Editing a nanobody against an addiction module antidote protein

The target was the addiction module antidote protein from Alloscardovia omnicolens, possibly a single domain of it: MTNEKVKLIDWNPVDYLDDEETIASYLNEAAQRENPQILLSALGDVARAYGMGKVAKSAHVNRESLYKSLSENGHPSYETVKNVLKALGFTIHIKQIETK

The starting binder was this nanobody, numbered sequentially along the chain rather than by an antibody scheme: QVQLVESGGGLVQPGGSLRLSCAASGFTFNNYVMYWVRQAPGKGPEWLSHMNLTNGKTKYTDSVKGRFTISRDNAKNTLYLQMNSLKPDDTAVYYCVAIEFLPGGPPYWGQGTQVTVSS

Here is the predicted structure of the unmutated complex.
Amino acid sequence: MTNEKVKLIDWNPVDYLDDEETIASYLNEAAQRENPQILLSALGDVARAYGMGKVAKSAHVNRESLYKSLSENGHPSYETVKNVLKALGFTIHIKQIETK
Amino acid sequence: QVQLVESGGGLVQPGGSLRLSCAASGFTFNNYVMYWVRQAPGKGPEWLSHMNLTNGKTKYTDSVKGRFTISRDNAKNTLYLQMNSLKPDDTAVYYCVAIEFLPGGPPYWGQGTQVTVSS
Repeated sequence: MTNEKVKLIDWNPVDYLDDEETIASYLNEAAQRENPQILLSALGDVARAYGMGKVAKSAHVNRESLYKSLSENGHPSYETVKNVLKALGFTIHIKQIETK
Repeated sequence: QVQLVESGGGLVQPGGSLRLSCAASGFTFNNYVMYWVRQAPGKGPEWLSHMNLTNGKTKYTDSVKGRFTISRDNAKNTLYLQMNSLKPDDTAVYYCVAIEFLPGGPPYWGQGTQVTVSS
């Protein structure tokens, strides 16, 4: 099998994160997953859509540190995550987990 | 597992219409985005339209906006692409693609259906 379909796989969902409702849904679903790295990756995707440099300045972090923090291997502080969300125009809303 | 089967392709004259179907199975879902993608001979794949299955929100690329309509039938787990005002440039293999709307989710592809627009 050739790599032709790999090119399609390489398209970034960032190209389709172009409205607030879609972005909010993307971030909220990522935040619900047990693996916390999923939210970091999702934040990275949204930050790239907005412009990483702009997000870094607004969140008061170094641009290179932000790239690392929002990767699948990142370990940002809660403060960093909160500031990035705020820079993107989002906040955290705590919801009680519903029992089955 | 997720399986997607496209149908409804064929030969049609310019200006004609076709409706493609994508029968989905192997998932109960509200966190997938489904896409119609086409690939013309010798060209790379082109995203045409997508629908977020959770909220029904749709998007179209500019080249098909106004001519193509994505829709679904939840009872049949089927996604549709209504294609009107077809042009020779629309000739391609059309694929249905399902992607979990999360980072790193793998895409699931159908086998494709051929659409040929020619006089």

All structures and binding outcomes here were computed, and none was measured.

The first round changed the binder's P to F at position 103, in CDR3. Its predicted binding was judged far worse than that of the starting design, which remained the reference. P103 had rested against the target's Y26, I38, S41 and A42, while the variant could not be placed with confidence. Proline offers a compact nonpolar ring and restrains the backbone, and phenylalanine may have preserved neither the fit nor the loop's shape.

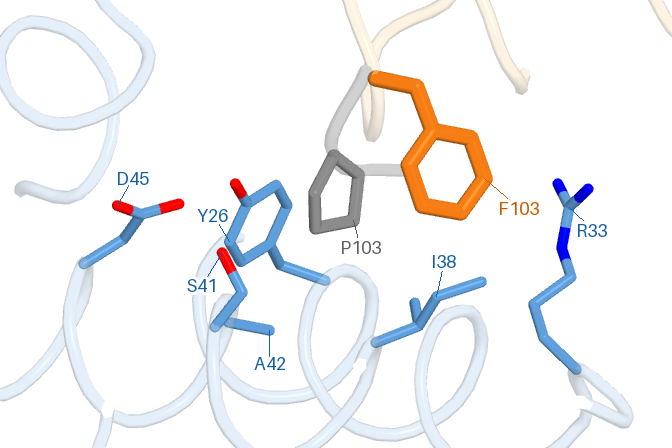
P to F at position 103 near the target's Y26, I38, S41 and A42, with the old side chain gray, the new one orange and target residues blue. Dashes in these pictures mark polar contacts in a single prediction; the description keeps to bonds found in a majority of the models.

The next variant, F to I at position 101 in CDR3, was predicted to bind much less avidly than the reference. F101 had lain against the target's L17, T22 and Y26, and no reliable pose emerged with isoleucine. Both side chains are hydrophobic, so the site probably depended on the broad, flat shape of the phenyl ring as well.

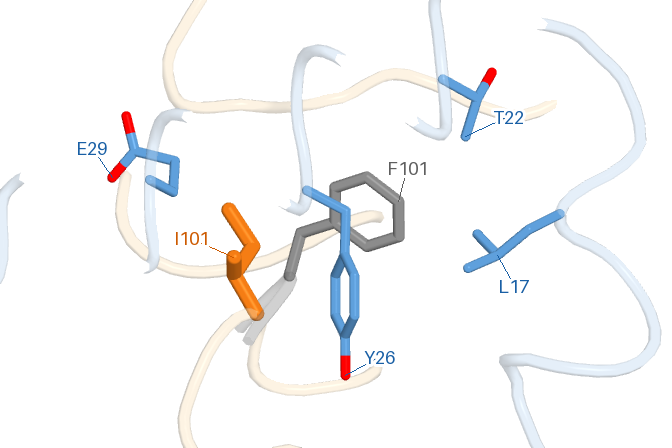
F to I at position 101, with the target's L17, T22, Y26 and E29.

Given N to D at position 55 together with P to Y at position 103, the binder was expected to bind far worse. N55, in CDR2, had only grazed the target's E21, and the variant had no dependable pose. Aspartate may have been repelled by that glutamate, and tyrosine again removed the CDR3 proline, but the two effects could not be separated.

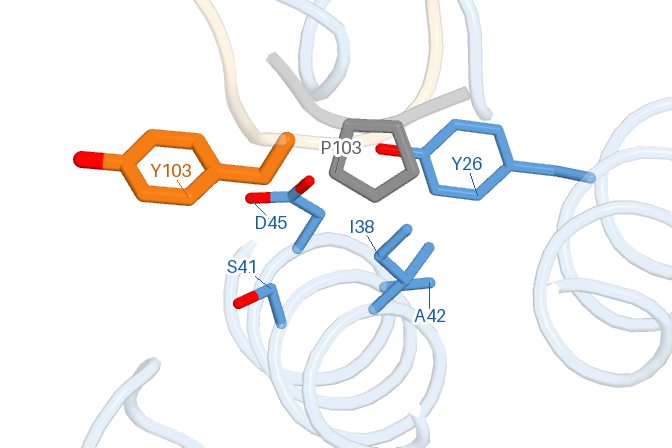
P to Y at position 103, with the target's Y26, I38, S41, A42 and D45.

Changing E to D at position 100, in CDR3, seemed to diminish predicted affinity. E100 had formed a salt bridge with the target's R33, whereas the variant's placement was uncertain. Aspartate keeps the charge but is one carbon shorter, so it may have reached the arginine less easily.

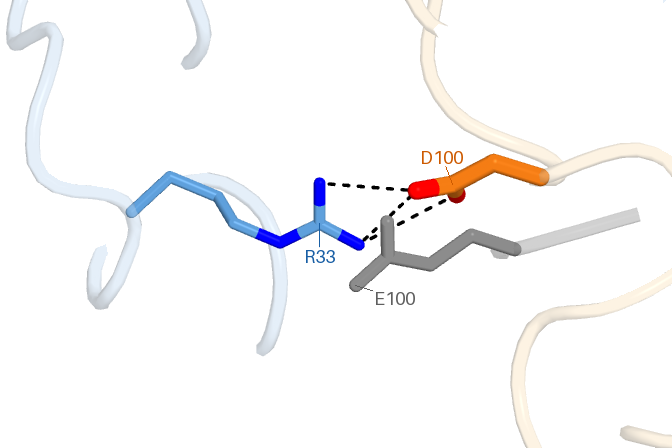
E to D at position 100, with the target's R33.

The variant with F to V at position 101 showed much poorer predicted binding. No trustworthy pose replaced the ring's contacts with the target's L17, T22 and Y26. Like isoleucine, valine branches close to the backbone, and it presumably covered too little of this surface.

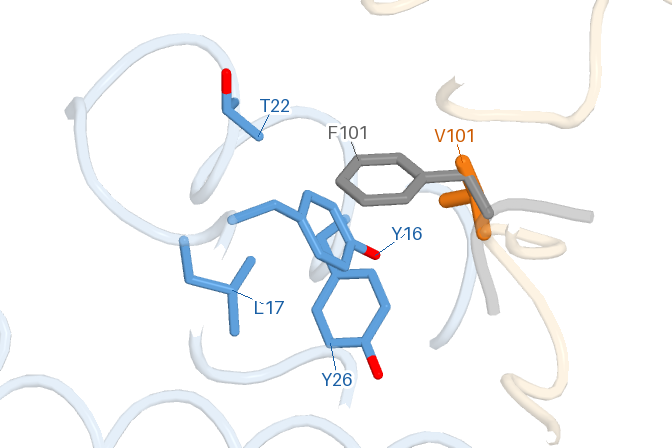
F to V at position 101, with the target's Y16, L17, T22 and Y26.

With P to H at position 103, modelled binding was judged far worse than the reference's. The model could not settle on an arrangement for this variant. Histidine is larger and more polar than proline and frees the backbone, and any of these differences could have disturbed the fit against the target's Y26, I38, S41 and A42.

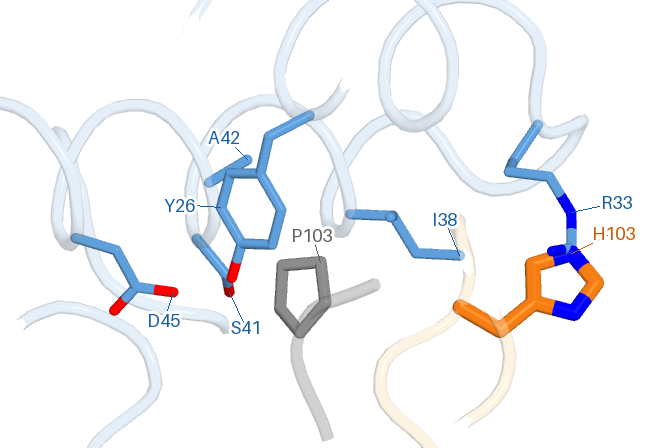
P to H at position 103, laid onto the earlier design's pose, with the target's Y26, I38, S41 and A42.

The following round tried K to P at position 57, in CDR2, and the variant was predicted to bind much less avidly. K57 had made salt bridges with the target's D19 and E21, and the variant lacked a reliable pose. Proline removes both the positive charge and a backbone hydrogen-bond donor, so the cost could have come from lost attraction, a distorted CDR2, or both.

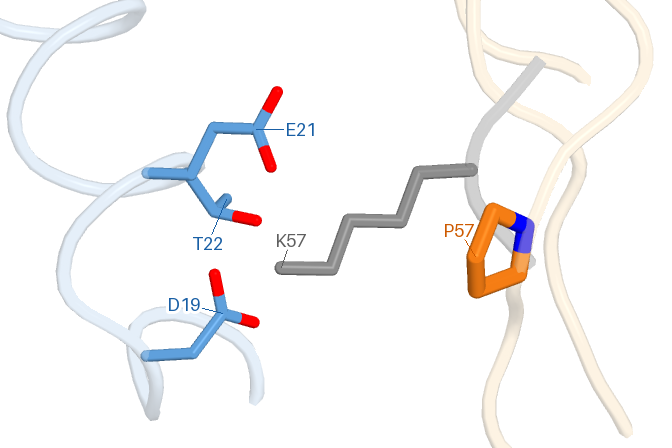
K to P at position 57, laid onto the earlier design's pose, with the target's D19, E21 and T22.

A binder carrying Y to D at position 35 and F to H at position 101 was expected to bind far worse. Y35, in CDR1, had leaned on the target's W11 and Y16, and F101 on its L17, T22 and Y26. The variant could not be positioned with any certainty. Both edits put more polar groups against largely nonpolar surfaces, though neither could be blamed alone.

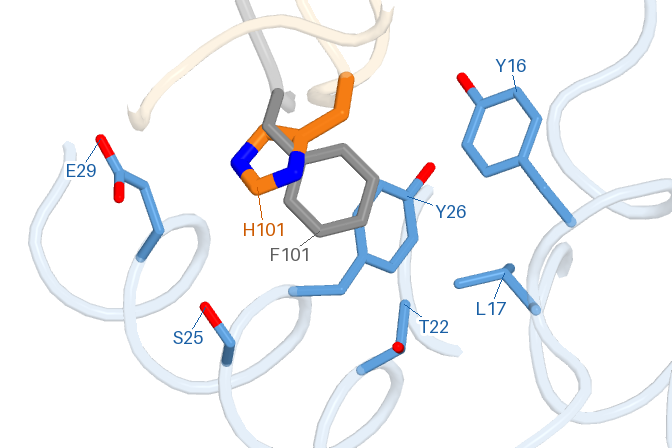
F to H at position 101, with the target's Y16, L17, T22 and Y26.

Changing P to S at position 103 appeared to cut predicted affinity sharply. Once more, no convincing pose took the place of proline's contacts with the target's Y26, I38, S41 and A42. Because serine is small, crowding could not explain every loss at this position. The likelier common cause was the absence of proline's own shape and rigidity.

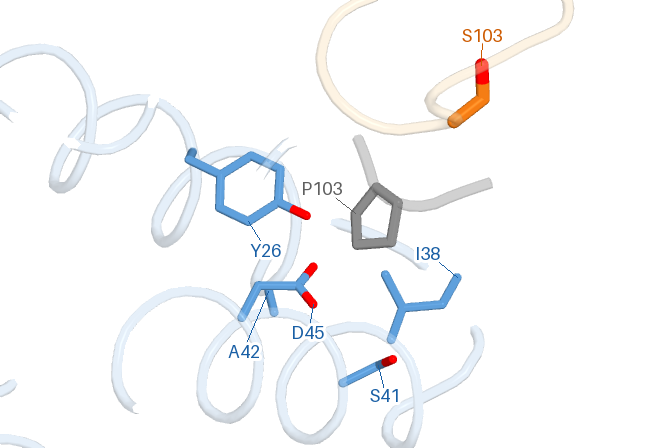
P to S at position 103, with the target's Y26, I38, S41 and A42.

The variant combining F to T at position 29 with V to I at position 33, both in CDR1, showed better predicted binding and became the reference. Neither original residue had kept steady contact with the target. Now the binder's T29 brushed the target's E29, its I33 packed against the target's Y16, and its Y35 gained a hydrogen bond to the target's W11. Isoleucine's extra carbon plausibly helped it reach the aromatic ring, but the credit belonged to the pair of edits.

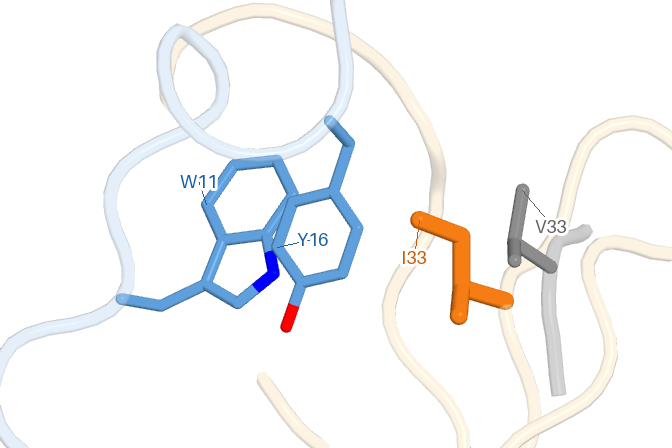
V to I at position 33, with the target's W11 and Y16.

On that background came T to I at position 54, in CDR2. Its predicted binding was judged better, and it too was carried forward. T54 had made only slight contact with the target's S25, whereas I54 lay along the helix bearing E21, T22 and S25. Even polar residues expose carbon atoms that a larger hydrophobic side chain can cover, which may explain the gain.

Nearby contacts shifted as well. The binder's N31, N52 and N55 gained hydrogen bonds to the target's S25, T22 and D19, respectively, while its K57 lost the salt bridge to D19. That particular bridge therefore appeared dispensable in this setting.

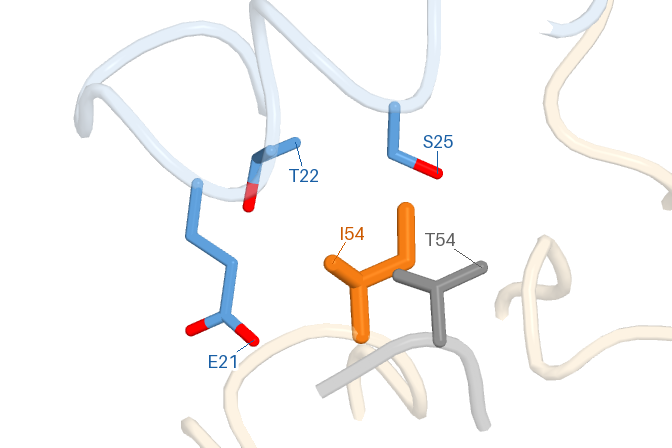
T to I at position 54, with the target's E21, T22 and S25.

The variant with L to N at position 102, in CDR3, was predicted to bind much less avidly than the updated reference. L102 had nestled against the target's E29, A30, R33 and I38, but asparagine made only glancing contact with Y26, R33 and I38. The two side chains are similar in size, suggesting that this site favored a nonpolar group despite its charged residues, whose carbon stems can serve as packing surfaces.

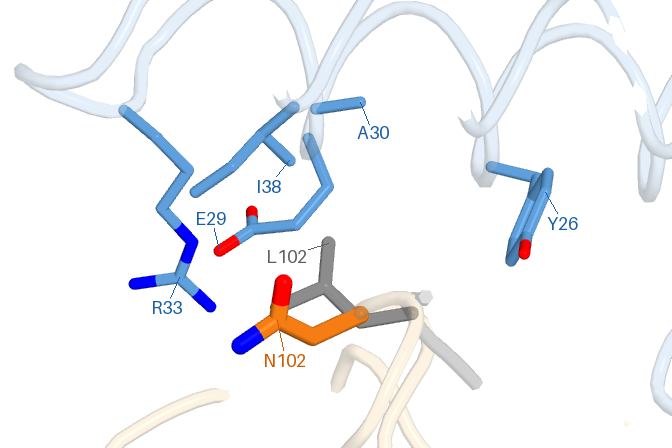
L to N at position 102, with the target's Y26, E29, A30, R33 and I38.

Given L to G at position 102 instead, the binder was also expected to bind far worse, and its pose was unresolved. Glycine has no side chain to set against the target's E29, A30, R33 and I38, and it can loosen a loop. Together with asparagine, it pointed to a need for hydrophobic bulk here.

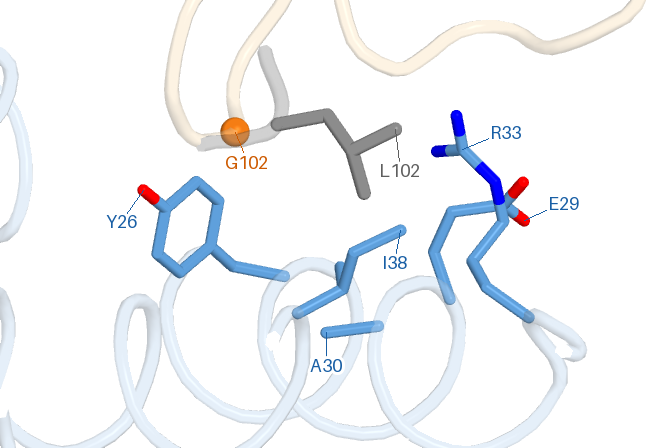
L to G at position 102, with the target's Y26, E29, A30, R33 and I38.

Changing I to V at position 54 seemed to lower predicted affinity. Valine still met the target's E21, T22 and S25, and the binder's I33 even added contact with the target's W11, so the contacts alone did not explain the loss. Valine and threonine are both shorter than isoleucine, which may simply have covered the helix more fully.

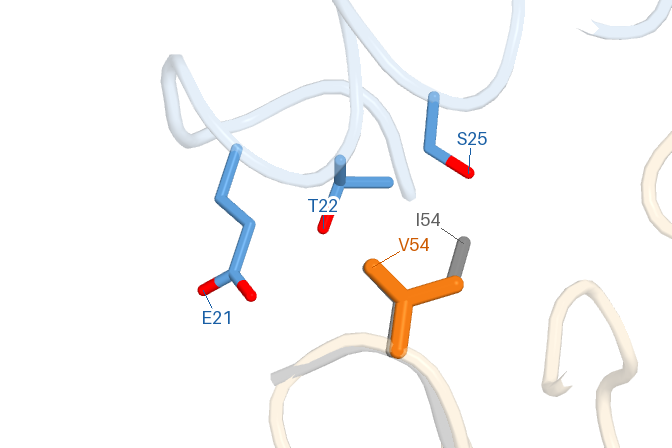
I to V at position 54, with the target's E21, T22 and S25.

The variant with F to K at position 101 showed far poorer predicted binding. In the current reference, F101 was surrounded by the target's W11, P13, Y16, L17, T22 and Y26, while the lysine variant yielded no credible pose. A flexible, charged chain was probably a poor substitute for a phenyl ring in this mostly hydrophobic pocket.

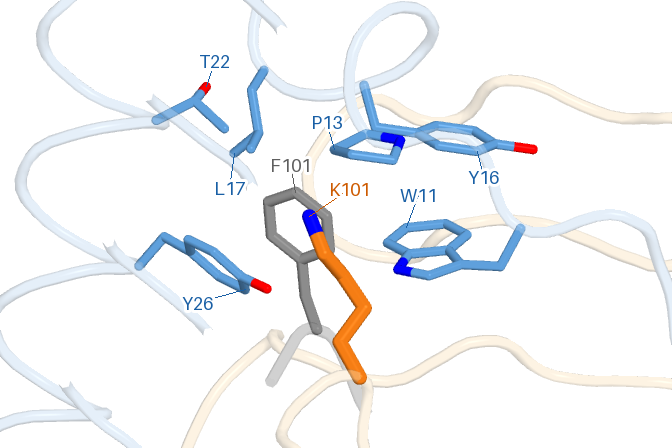
F to K at position 101, with the target's W11, P13, Y16, L17, T22 and Y26.

With P to A at position 107, in CDR3, computed binding was judged better, and the edit was kept. P107 had packed against the target's V6, whereas alanine only skimmed its L8. These contacts did not account for the gain, although removing this proline may have let the loop settle more comfortably.

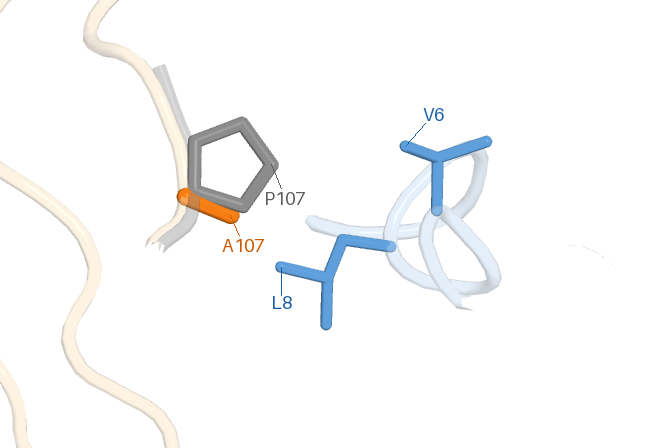
P to A at position 107, with the target's V6 and L8.

That variant was the best overall, carrying F to T at position 29, V to I at position 33, T to I at position 54 and P to A at position 107. It was predicted to bind far better than the starting design, with moderate confidence in its modelled interface.

Its sequence was: QVQLVESGGGLVQPGGSLRLSCAASGFTTNNYIMYWVRQAPGKGPEWLSHMNLINGKTKYTDSVKGRFTISRDNAKNTLYLQMNSLKPDDTAVYYCVAIEFLPGGPAYWGQGTQVTVSS

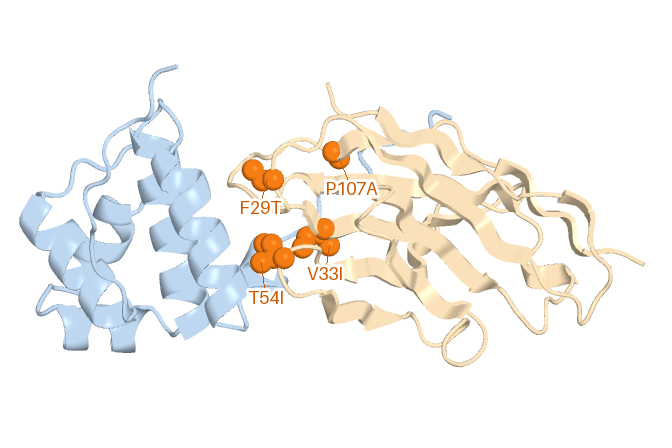
The whole final complex, with the target pale blue, the binder pale orange and the side chains that differ from the start as orange spheres.

For this target, the predictions favored a hydrophobic CDR3 core with particular shapes. That meant phenylalanine at binder position 101 among the target's W11, P13, Y16, L17, T22 and Y26, leucine at 102 against its E29, A30, R33 and I38, and proline at 103 against its Y26, I38, S41 and A42. At position 100, glutamate was preferred to aspartate beside the target's R33, despite lying near the like charge of its E29.

Around that core, the favored design placed isoleucine at binder position 54 along the target's E21, T22 and S25. The binder's I33, Y35, H50 and I99 covered the patch formed by the target's L8, W11 and Y16, and its N31, N52 and N55 supplied hydrogen bonds, though none of these was tested alone. Alanine was preferred to proline at 107. The predictions argued against shorter side chains at 54 and 100, proline at 57, a polar or missing side chain at 102, and every replacement tried at 101 and 103.